Biochemist: A tryptophan sits on a loop beside the helices of this site on aminoglycoside phosphotransferase.

The target sequence is: MAFLDWDLAGPGRRIEDVAFAGWHWSALGGEADPAELARRCRLLCDAYEVAAPGVSLPRGDLVAVMLDQLDGTWRGIEAGADRDEPGMRRLRAAGAVDTVRGWHGWLRRHRATVEAALAAT

The starting 94-residue minibinder is: KISKKDKEMVEVSFMFMFRSLDRYGDFEEGLKILKEVFKQLGISPEILEEVESYFKNAIAKSKSSSSSSSVSKKNKKKIKKSIKKLKKKIIKKL

Predicted starting complex, target first:
């Protein structure tokens, strides 16, 4: 399931790509498994570092980046819907603001667990 | 047969083709990332070769059809649609 059009994302830092992929394709919230989120993010970080020699991703920043992206996402939907943007109004009507805020809250509550799993050897 | 969770990871690996195109105007970094994800997930060599061949041919066609290294916005949009079709085809094979 994808709420946002991936094609509209502009260029950014590599860690932002991993963060976006991590929460976009993961079932955050309720029954979600923090260890599975960490597994997916580690796999993506490893793949990035193999693909880009000399790059060392700041994995310790990953959850903070995800939280910023989630916060910006629901605020962006709210602001766009307030401006009567048709796509944003449809997203708000479908409950996307509440859904993304829920994912943000879940990730904030589980931050230490996810960060510990990312750091584990 | 790969799990639903791993199919989602295969699907997400195509995202890096879009990022590579937007960031560099080519597929080189994105393809390396995708190949590594496929290898770590144990995707069959036949499927990996199909995807790799597609993007290597796309790179070759891009260079031969243009005297500049840049890709227009219109061509990027067509290429992204083609990537989405390939993604759907590959996911069905998994």
């Amino acid at each position: 399931m994808a709420f946002l059009d991936w094609d509209l994302a502009g260029p950014g830092r590599r860690i932002e790509d991993v963060a976006f992929a991590g929460w976009h394709w993961s079932a955050l919230g309720g029954e979600a498994d923090p260890a599975e989120l960490a597994r997916r993010c580690r796999l993506l970080c490893d793949a990035y570092e193999v693909a880009a020699p000399g790059v060392s991703l700041p994995r310790g920043d990953l959850v903070a980046v995800m939280l910023d992206q989630l916060d910006g996402t629901w605020r962006g939907i709210e602001a766009g819907a307030d401006r009567d943007e048709p796509g944003m109004r449809r997203l708000r009507a479908a409950g996307a603001v509440d859904t993304v805020r829920g994912w943000h809250g879940w990730l904030r509550r589980h931050r230490a667990t996810v960060e510990a799993a990312l750091a584990a050897t | 047969k790969i799990s639903k969770k791993d199919k989602e990871m295969v699907e997400v690996s195509f995202m890096f083709m879009f990022r590579s195109l937007d960031r560099y105007g080519d597929f080189e970094e994105g393809l390396k990332i995708l190949k590594e994800v496929f290898k770590q997930l144990g995707i069959s060599p036949e499927i990996l070769e199909e995807v790799e061949s597609y993007f290597k041919n796309a790179i070759a066609k891009s260079k031969s059809s243009s005297s500049s290294s840049s890709v227009s916005k219109k061509n990027k949009k067509k290429i992204k649609k083609s990537i989405k079709k390939l993604k759907k085809k590959i996911i069905k094979k998994l």

Structural biologist: All structures and outcomes here are computed predictions, plausible but unverified. Edited residues are always the binder's, and the partners they touch are the target's.

Biochemist: The first candidate changes methionine 9 to leucine and glutamate 36 to aspartate. Met9, on binder helix 1, rests against Arg40, Leu43 and Leu44; Glu36, on helix 2, meets Ala47 and Val50. True or false: this favors binding.

Structural biologist: False; predicted binding is far worse. No reliable pose emerges, so contacts cannot explain the loss or separate the edits.

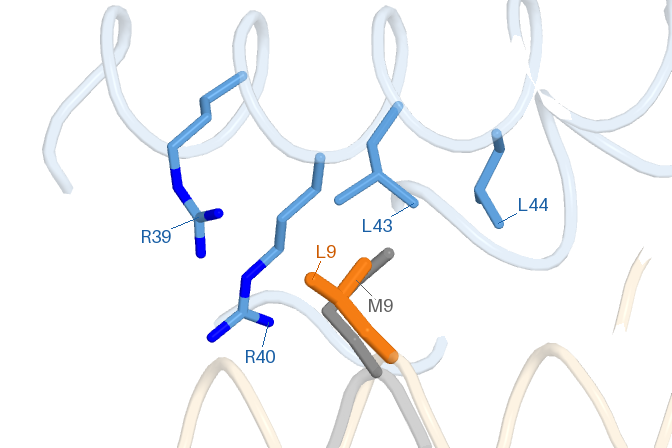
Methionine 9 to leucine, overlaid on the earlier pose near target Arg40, Leu43 and Leu44 (old side chain gray, new orange, target blue). Each close-up shows one of several predicted models, with close polar atoms joined by dashes; only those that persist from model to model count as bonds in the text.

Biochemist: Take phenylalanine 16 to isoleucine, glutamate 29 to lysine, lysine 32 to glutamate and lysine 84 to arginine. Phe16 touches Asp17, Leu44 and Tyr48, Glu29 pairs with Arg14, Lys32 meets Ala51, and Lys84 grazes Asp5. Better or worse than the start?

Structural biologist: Worse, as modelled. The binder shifts: Ile16 meets Ala21, Leu44 and Tyr48, Lys29 reaches Trp6, and the other two contribute little contact. Losing the aromatic ring or the salt bridge may be responsible.

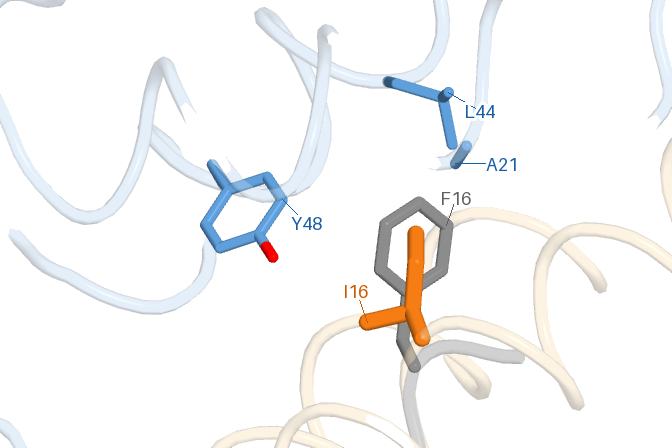
Phenylalanine 16 to isoleucine in the new pose, with target Ala21, Leu44 and Tyr48.

Biochemist: Consider methionine 9 to glutamine, beside target Leu43 and Leu44, with arginine 23 to glutamine. Arg23 bonds to Asp17 and the Gly12 backbone. Should I expect binding to change?

Structural biologist: Yes, the prediction is much worse. Both glutamines only graze the target, and the shifted binder loses salt bridges to Arg39 and Arg40. A polar amide probably suits that leucine patch poorly.

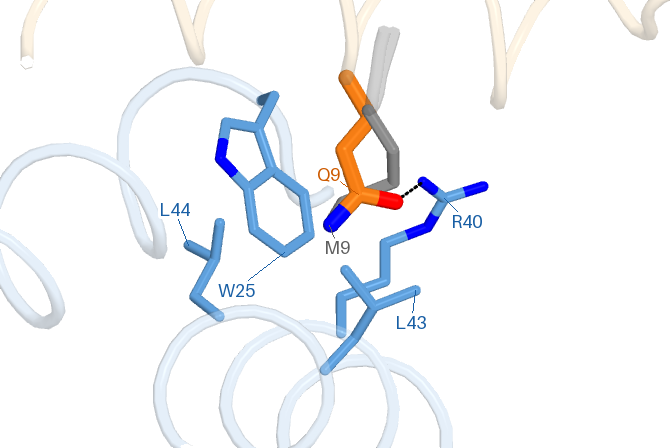
Methionine 9 to glutamine, with target Trp25, Arg40, Leu43 and Leu44.

Biochemist: Is glutamine 40 to glutamate with leucine 41 to phenylalanine a gain or a loss? Gln40 skims Leu43, Asp46 and Ala47; Leu41 leans on Leu43.

Structural biologist: A predicted loss. Glu40 meets Leu43 and Phe41 reaches Trp25, Arg40 and Leu44, but the pose moves and salt bridges to target Arg39 and Arg40 break. The larger ring may displace the binder.

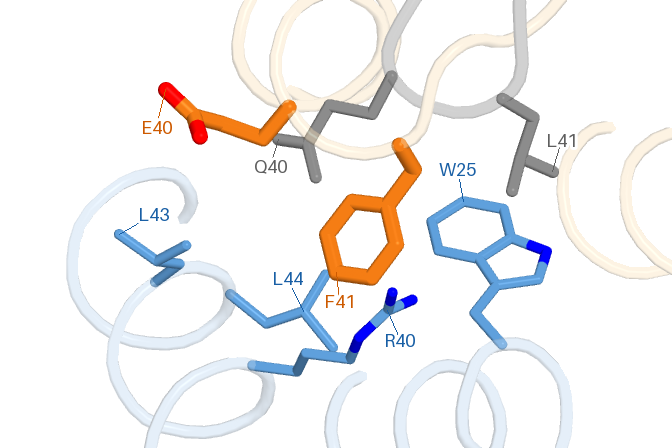
Leucine 41 to phenylalanine and glutamine 40 to glutamate, with target Trp25, Arg40 and Leu43.

Biochemist: Rate arginine 19 to phenylalanine with valine 37 to serine. Arg19 touches Trp6 and pairs with Asp17; Val37 covers Leu43.

Structural biologist: Very harmful, the prediction says, with no dependable pose. Removing a charge pair and a nonpolar contact could each cost something.

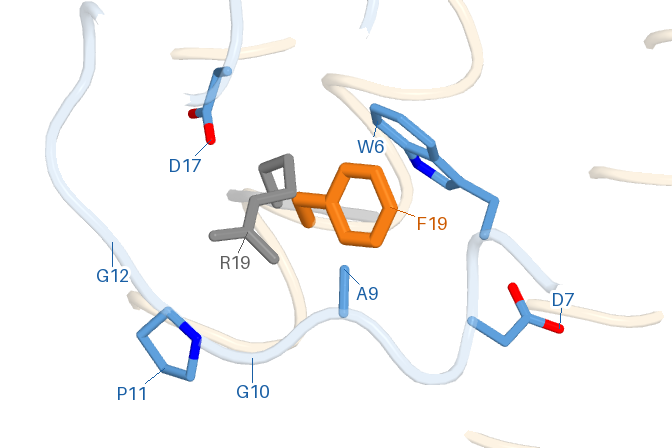
Arginine 19 to phenylalanine, overlaid on the earlier pose near target Trp6 and Asp17.

Biochemist: Now arginine 23 to leucine and lysine 80 to asparagine. Arg23 holds Gly12 and Asp17; Lys80 brushes Asp7. True or false: binding benefits.

Structural biologist: False; computed binding is about unchanged, so the start remains the running best. Leu23 lies against Pro11, and Asn80 has no steady partner. Nonpolar packing may offset the lost polar bonds.

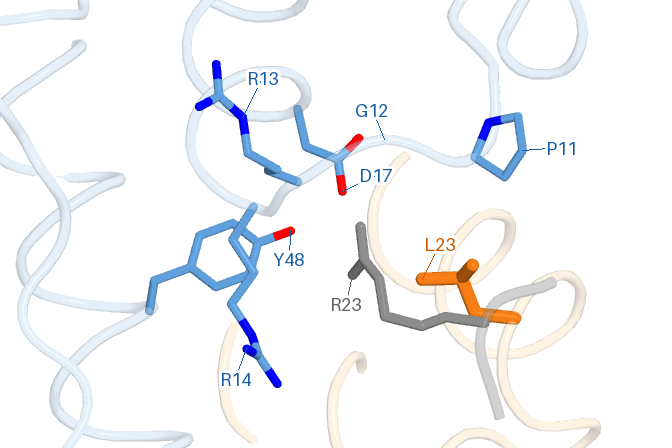
Arginine 23 to leucine, with target Pro11, Gly12 and Asp17.

Biochemist: Does glutamate 8 to glutamine with methionine 9 to isoleucine leave binding better or worse? Glu8 pairs with Arg40, which Met9 touches along with Leu43 and Leu44.

Structural biologist: Better, by prediction, and both edits carry forward. Gln8 meets Trp25, Ile9 keeps Arg40 and Leu43, and binder Lys80 gains a hydrogen bond to the Asp7 backbone. Isoleucine's shape may matter, since the leucine candidate fares badly, but neither edit appears alone.

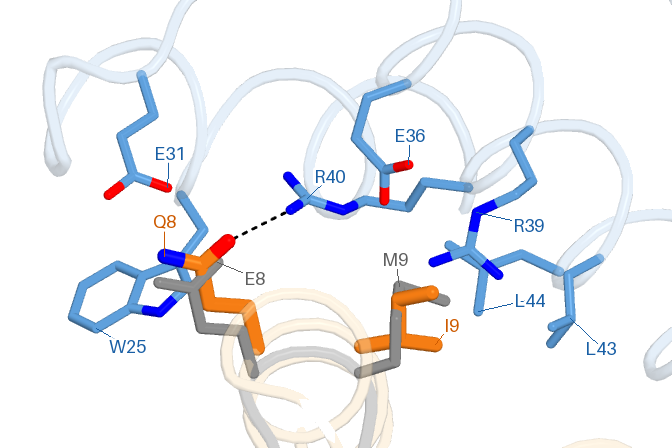
Methionine 9 to isoleucine and glutamate 8 to glutamine, with target Trp25, Arg40 and Leu43.

Biochemist: Next, valine 12 to serine and lysine 84 to histidine. Val12 touches Ala21 and Trp25; Lys84, on helix 4, now pairs with Asp5 and Asp7. Should binding change?

Structural biologist: It is expected to improve, making this the running best. Ser12 touches Leu44 and hydrogen-bonds to the Ala21 backbone, while binder His84, Met15 and Phe18 gather on Trp25. The smaller serine may let its neighbors close around that tryptophan, though His84 could share the credit.

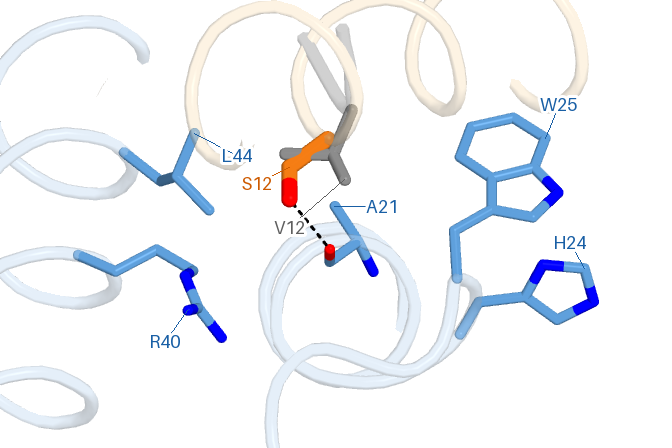
Valine 12 to serine, with target Ala21, Trp25 and Leu44.

Biochemist: Gain or loss for aspartate 6 to alanine with phenylalanine 18 to glutamate? Asp6 pairs with Arg39, and Phe18 rests on Trp25.

Structural biologist: A large modelled loss. Neither replacement keeps a steady contact, and binder Met15 and His84 also leave Trp25. The missing salt bridge and the dispersed cluster are both plausible causes.

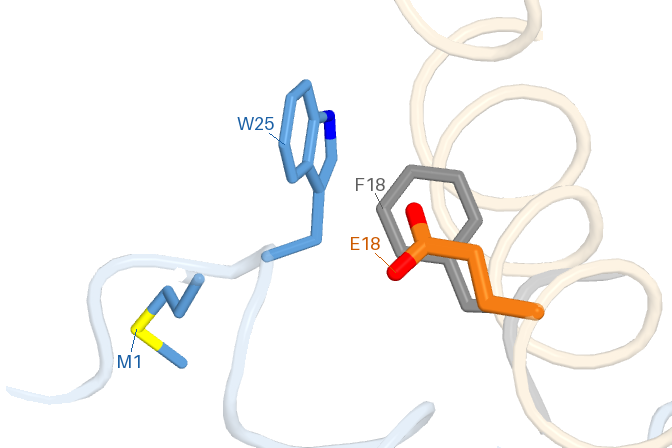
Phenylalanine 18 to glutamate, with target Met1 and Trp25.

Biochemist: Rate lysine 5 to glutamate, methionine 15 to isoleucine, glutamate 29 to leucine and glutamine 40 to arginine. Lys5 touches target Glu36; Met15 covers Phe20, Ala21, His24 and Trp25; Glu29 bonds to Arg14 and Tyr48; Gln40 skims Asp46 and its neighbors.

Structural biologist: Beneficial in the prediction, and all are kept. Glu5 and Ile15 retain the same partners, Leu29 settles on Ala51 and Ala52, and binder Arg40 lies along Leu43 and pairs with Asp46. The new packing and salt bridge may outweigh the lost bonds, but no edit is isolated.

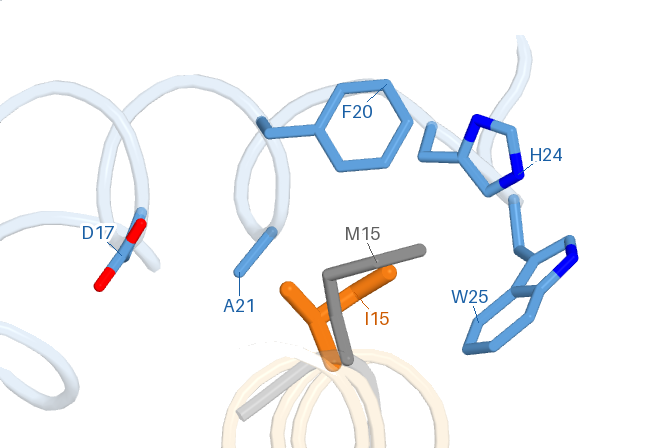
Methionine 15 to isoleucine, with target Phe20, Ala21, His24 and Trp25.

Biochemist: Take phenylalanine 16 to tyrosine and arginine 40 to lysine. Phe16 nestles among Asp17, Val18, Ala21, Leu44 and Tyr48; binder Arg40 pairs with Asp46. True or false: this favors binding.

Structural biologist: False; predicted binding falls sharply. Tyr16 loses Ala21 and Leu44, and Lys40 touches Asp46 without a salt bridge. The hydroxyl may fit poorly in this largely nonpolar pocket, and lysine may lack arginine's reach.

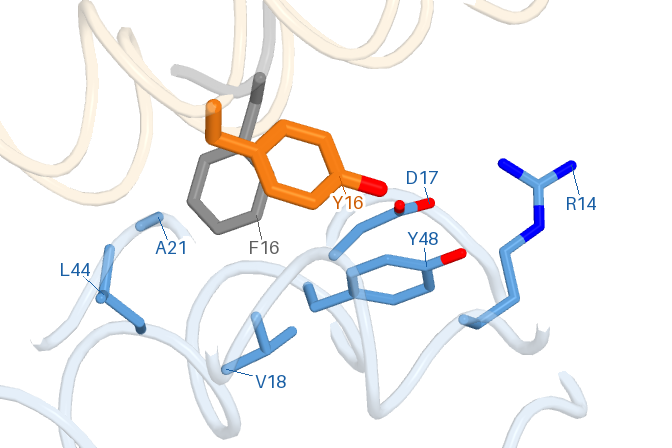
Phenylalanine 16 to tyrosine, with target Val18, Ala21, Leu44 and Tyr48.

Biochemist: Consider glutamate 11 to isoleucine, serine 12 to leucine, leucine 41 to glutamate and histidine 84 to isoleucine. Glu11 and His84 flank Trp25, Ser12 bonds to Ala21, and Leu41 touches Leu43. Better or worse?

Structural biologist: Far worse, as computed. Ile11 meets His24, Leu12 contacts Ala21, Trp25 and Leu44, and Ile84 disengages. Glu41 pairs with Arg39, which binder Asp6 releases. The new contacts apparently cannot replace the old ones, including serine's hydrogen bond.

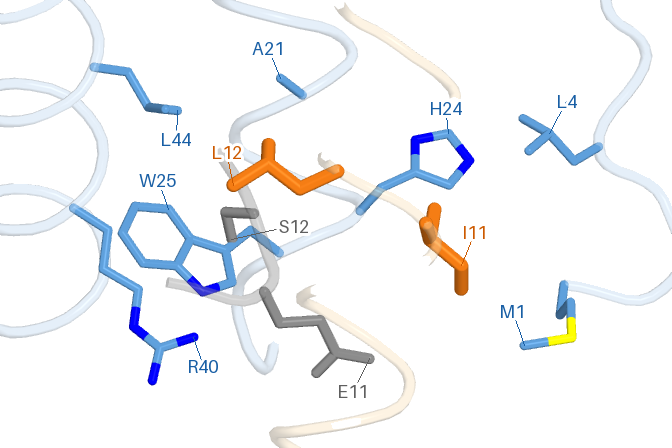
Serine 12 to leucine and glutamate 11 to isoleucine, with target Ala21, His24 and Trp25.

Biochemist: Should glutamine 8 to threonine, isoleucine 9 to aspartate, serine 12 to isoleucine and lysine 32 to tyrosine change binding? Gln8 now touches Ser26, Ile9 meets Arg40 and Leu43, Ser12 bonds to Ala21, and Lys32 touches Ala51.

Structural biologist: Yes, it is predicted to be much poorer, and the binder's placement becomes uncertain. Charge at position 9 or bulk at 12 could be responsible, but there are no contacts to check.

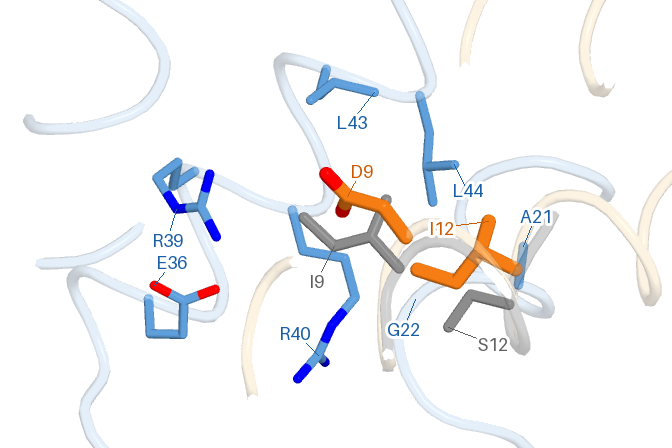
Isoleucine 9 to aspartate and serine 12 to isoleucine, overlaid on the earlier pose near target Ala21, Arg40 and Leu43.

Biochemist: Is glutamate 11 to tryptophan with phenylalanine 16 to methionine a gain or a loss? Glu11 borders Trp25, and Phe16 fills the pocket by Leu44 and Tyr48.

Structural biologist: A predicted loss. Trp11 still touches Trp25, but binder Ile15 and Phe18 leave it, and Met16 misses Leu44. The bulky indole may crowd its neighbors, while flexible methionine may fill the pocket less well.

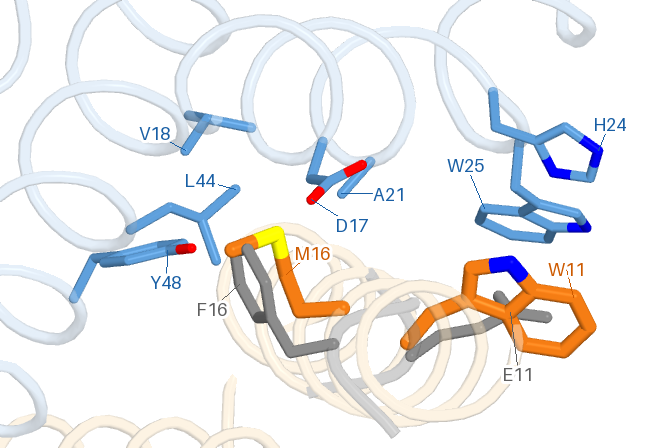
Phenylalanine 16 to methionine and glutamate 11 to tryptophan, with target Trp25, Leu44 and Tyr48.

Biochemist: Rate glutamate 11 to isoleucine, tyrosine 24 to glutamine, histidine 84 to leucine and lysine 87 to valine. Tyr24 hydrogen-bonds to Arg14; the others surround Trp25.

Structural biologist: Strongly harmful, as modelled. Ile11 stays on Trp25, but Gln24, Leu84 and Val87 find no lasting partner. Hydrophobicity alone seems insufficient around the tryptophan, and losing the Arg14 bond may add to the cost.

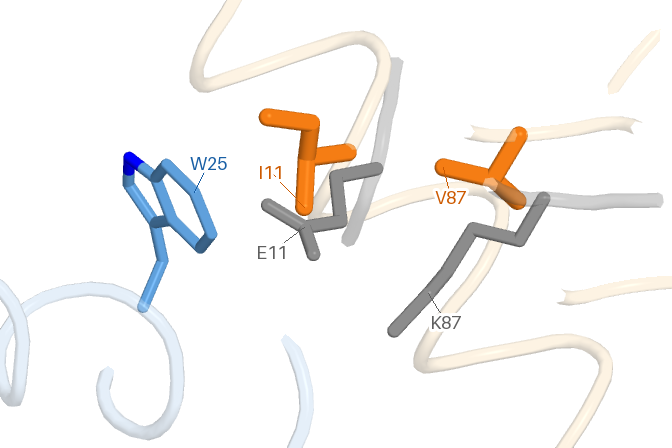
Glutamate 11 to isoleucine and lysine 87 to valine, with target Trp25.

Biochemist: Take tyrosine 24 to tryptophan and isoleucine 33 to leucine. Tyr24 bonds to Arg14; Ile33 covers Ala47, Tyr48 and Ala51. True or false: binding improves.

Structural biologist: False; expected binding is weaker. Trp24 lies against Arg13 and Arg14 and bonds to Asp17, but the pose shifts, Leu33 loses Ala51 and binder Phe16 loses Ala21. A local gain may come at the expense of overall fit.

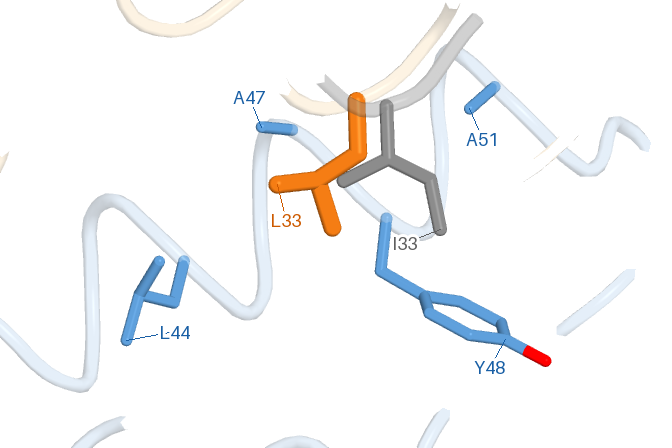
Isoleucine 33 to leucine, with target Ala47, Tyr48 and Ala51.

Biochemist: Consider serine 13 to arginine, phenylalanine 16 to tyrosine, arginine 23 to methionine and leucine 29 to isoleucine. Ser13 grazes Leu44, Phe16 occupies its pocket, Arg23 holds Asp17 and the Pro11 to Arg13 loop, and Leu29 covers Ala51 and Ala52. Better or worse?

Structural biologist: Far worse in the prediction, without a trustworthy pose. Arginine might crowd target Leu44, and binder Tyr16 again accompanies a large loss, but the cause is unresolved.

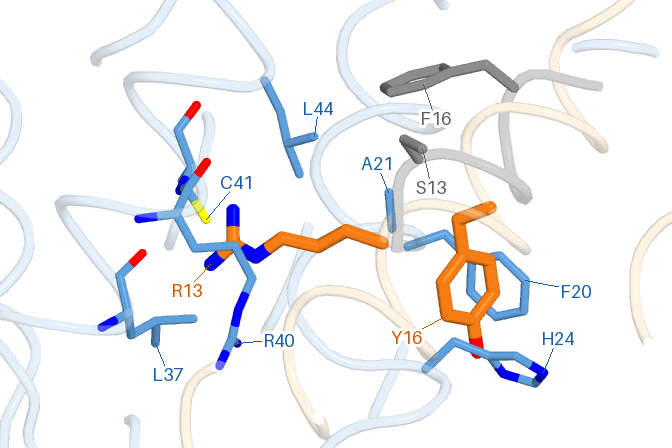
Phenylalanine 16 to tyrosine and serine 13 to arginine, overlaid on the earlier pose near target Ala21, Arg40 and Leu44.

Biochemist: Which design is best overall?

Structural biologist: The one carrying Glu5, Gln8, Ile9, Ser12, Ile15, Leu29, Arg40 and His84. It is predicted to bind far better than the start, with a confidently modelled interface.

Its sequence is: KISKEDKQIVESSFIFMFRSLDRYGDFELGLKILKEVFKRLGISPEILEEVESYFKNAIAKSKSSSSSSSVSKKNKKKIKKSIHKLKKKIIKKL

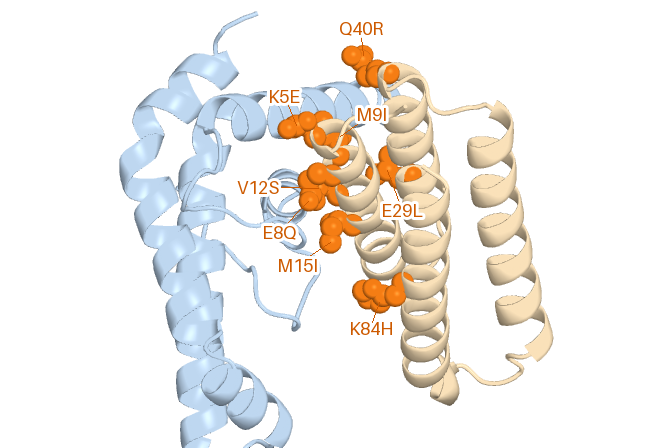
The final complex, target pale blue and binder pale orange, with side chains changed from the start as orange spheres.

Biochemist: What does this target want from a binder?

Structural biologist: The predictions favor a helix 1 with Ile9 against target Arg40 and Leu43, a small Ser12 bonding to the Ala21 backbone, and Phe16 beside Leu44 and Tyr48. They favor enclosing target Trp25 with binder Glu11, Ile15, Phe18, His84 and Lys87. On helix 2, nonpolar Leu29, Ile33, Val37 and Leu41 cover the target from Leu43 to Ala52.

Opposite charges frame this core: binder Asp6 with target Arg39, binder Arg19 with Asp17, and binder Arg40 with Asp46. Binder position 23 appears to tolerate leucine. The predictions disfavor polar residues at 9, bulk at 12, replacing Phe16, and stripping contacts from target Trp25. Because every candidate combines edits, each of these preferences remains an inference.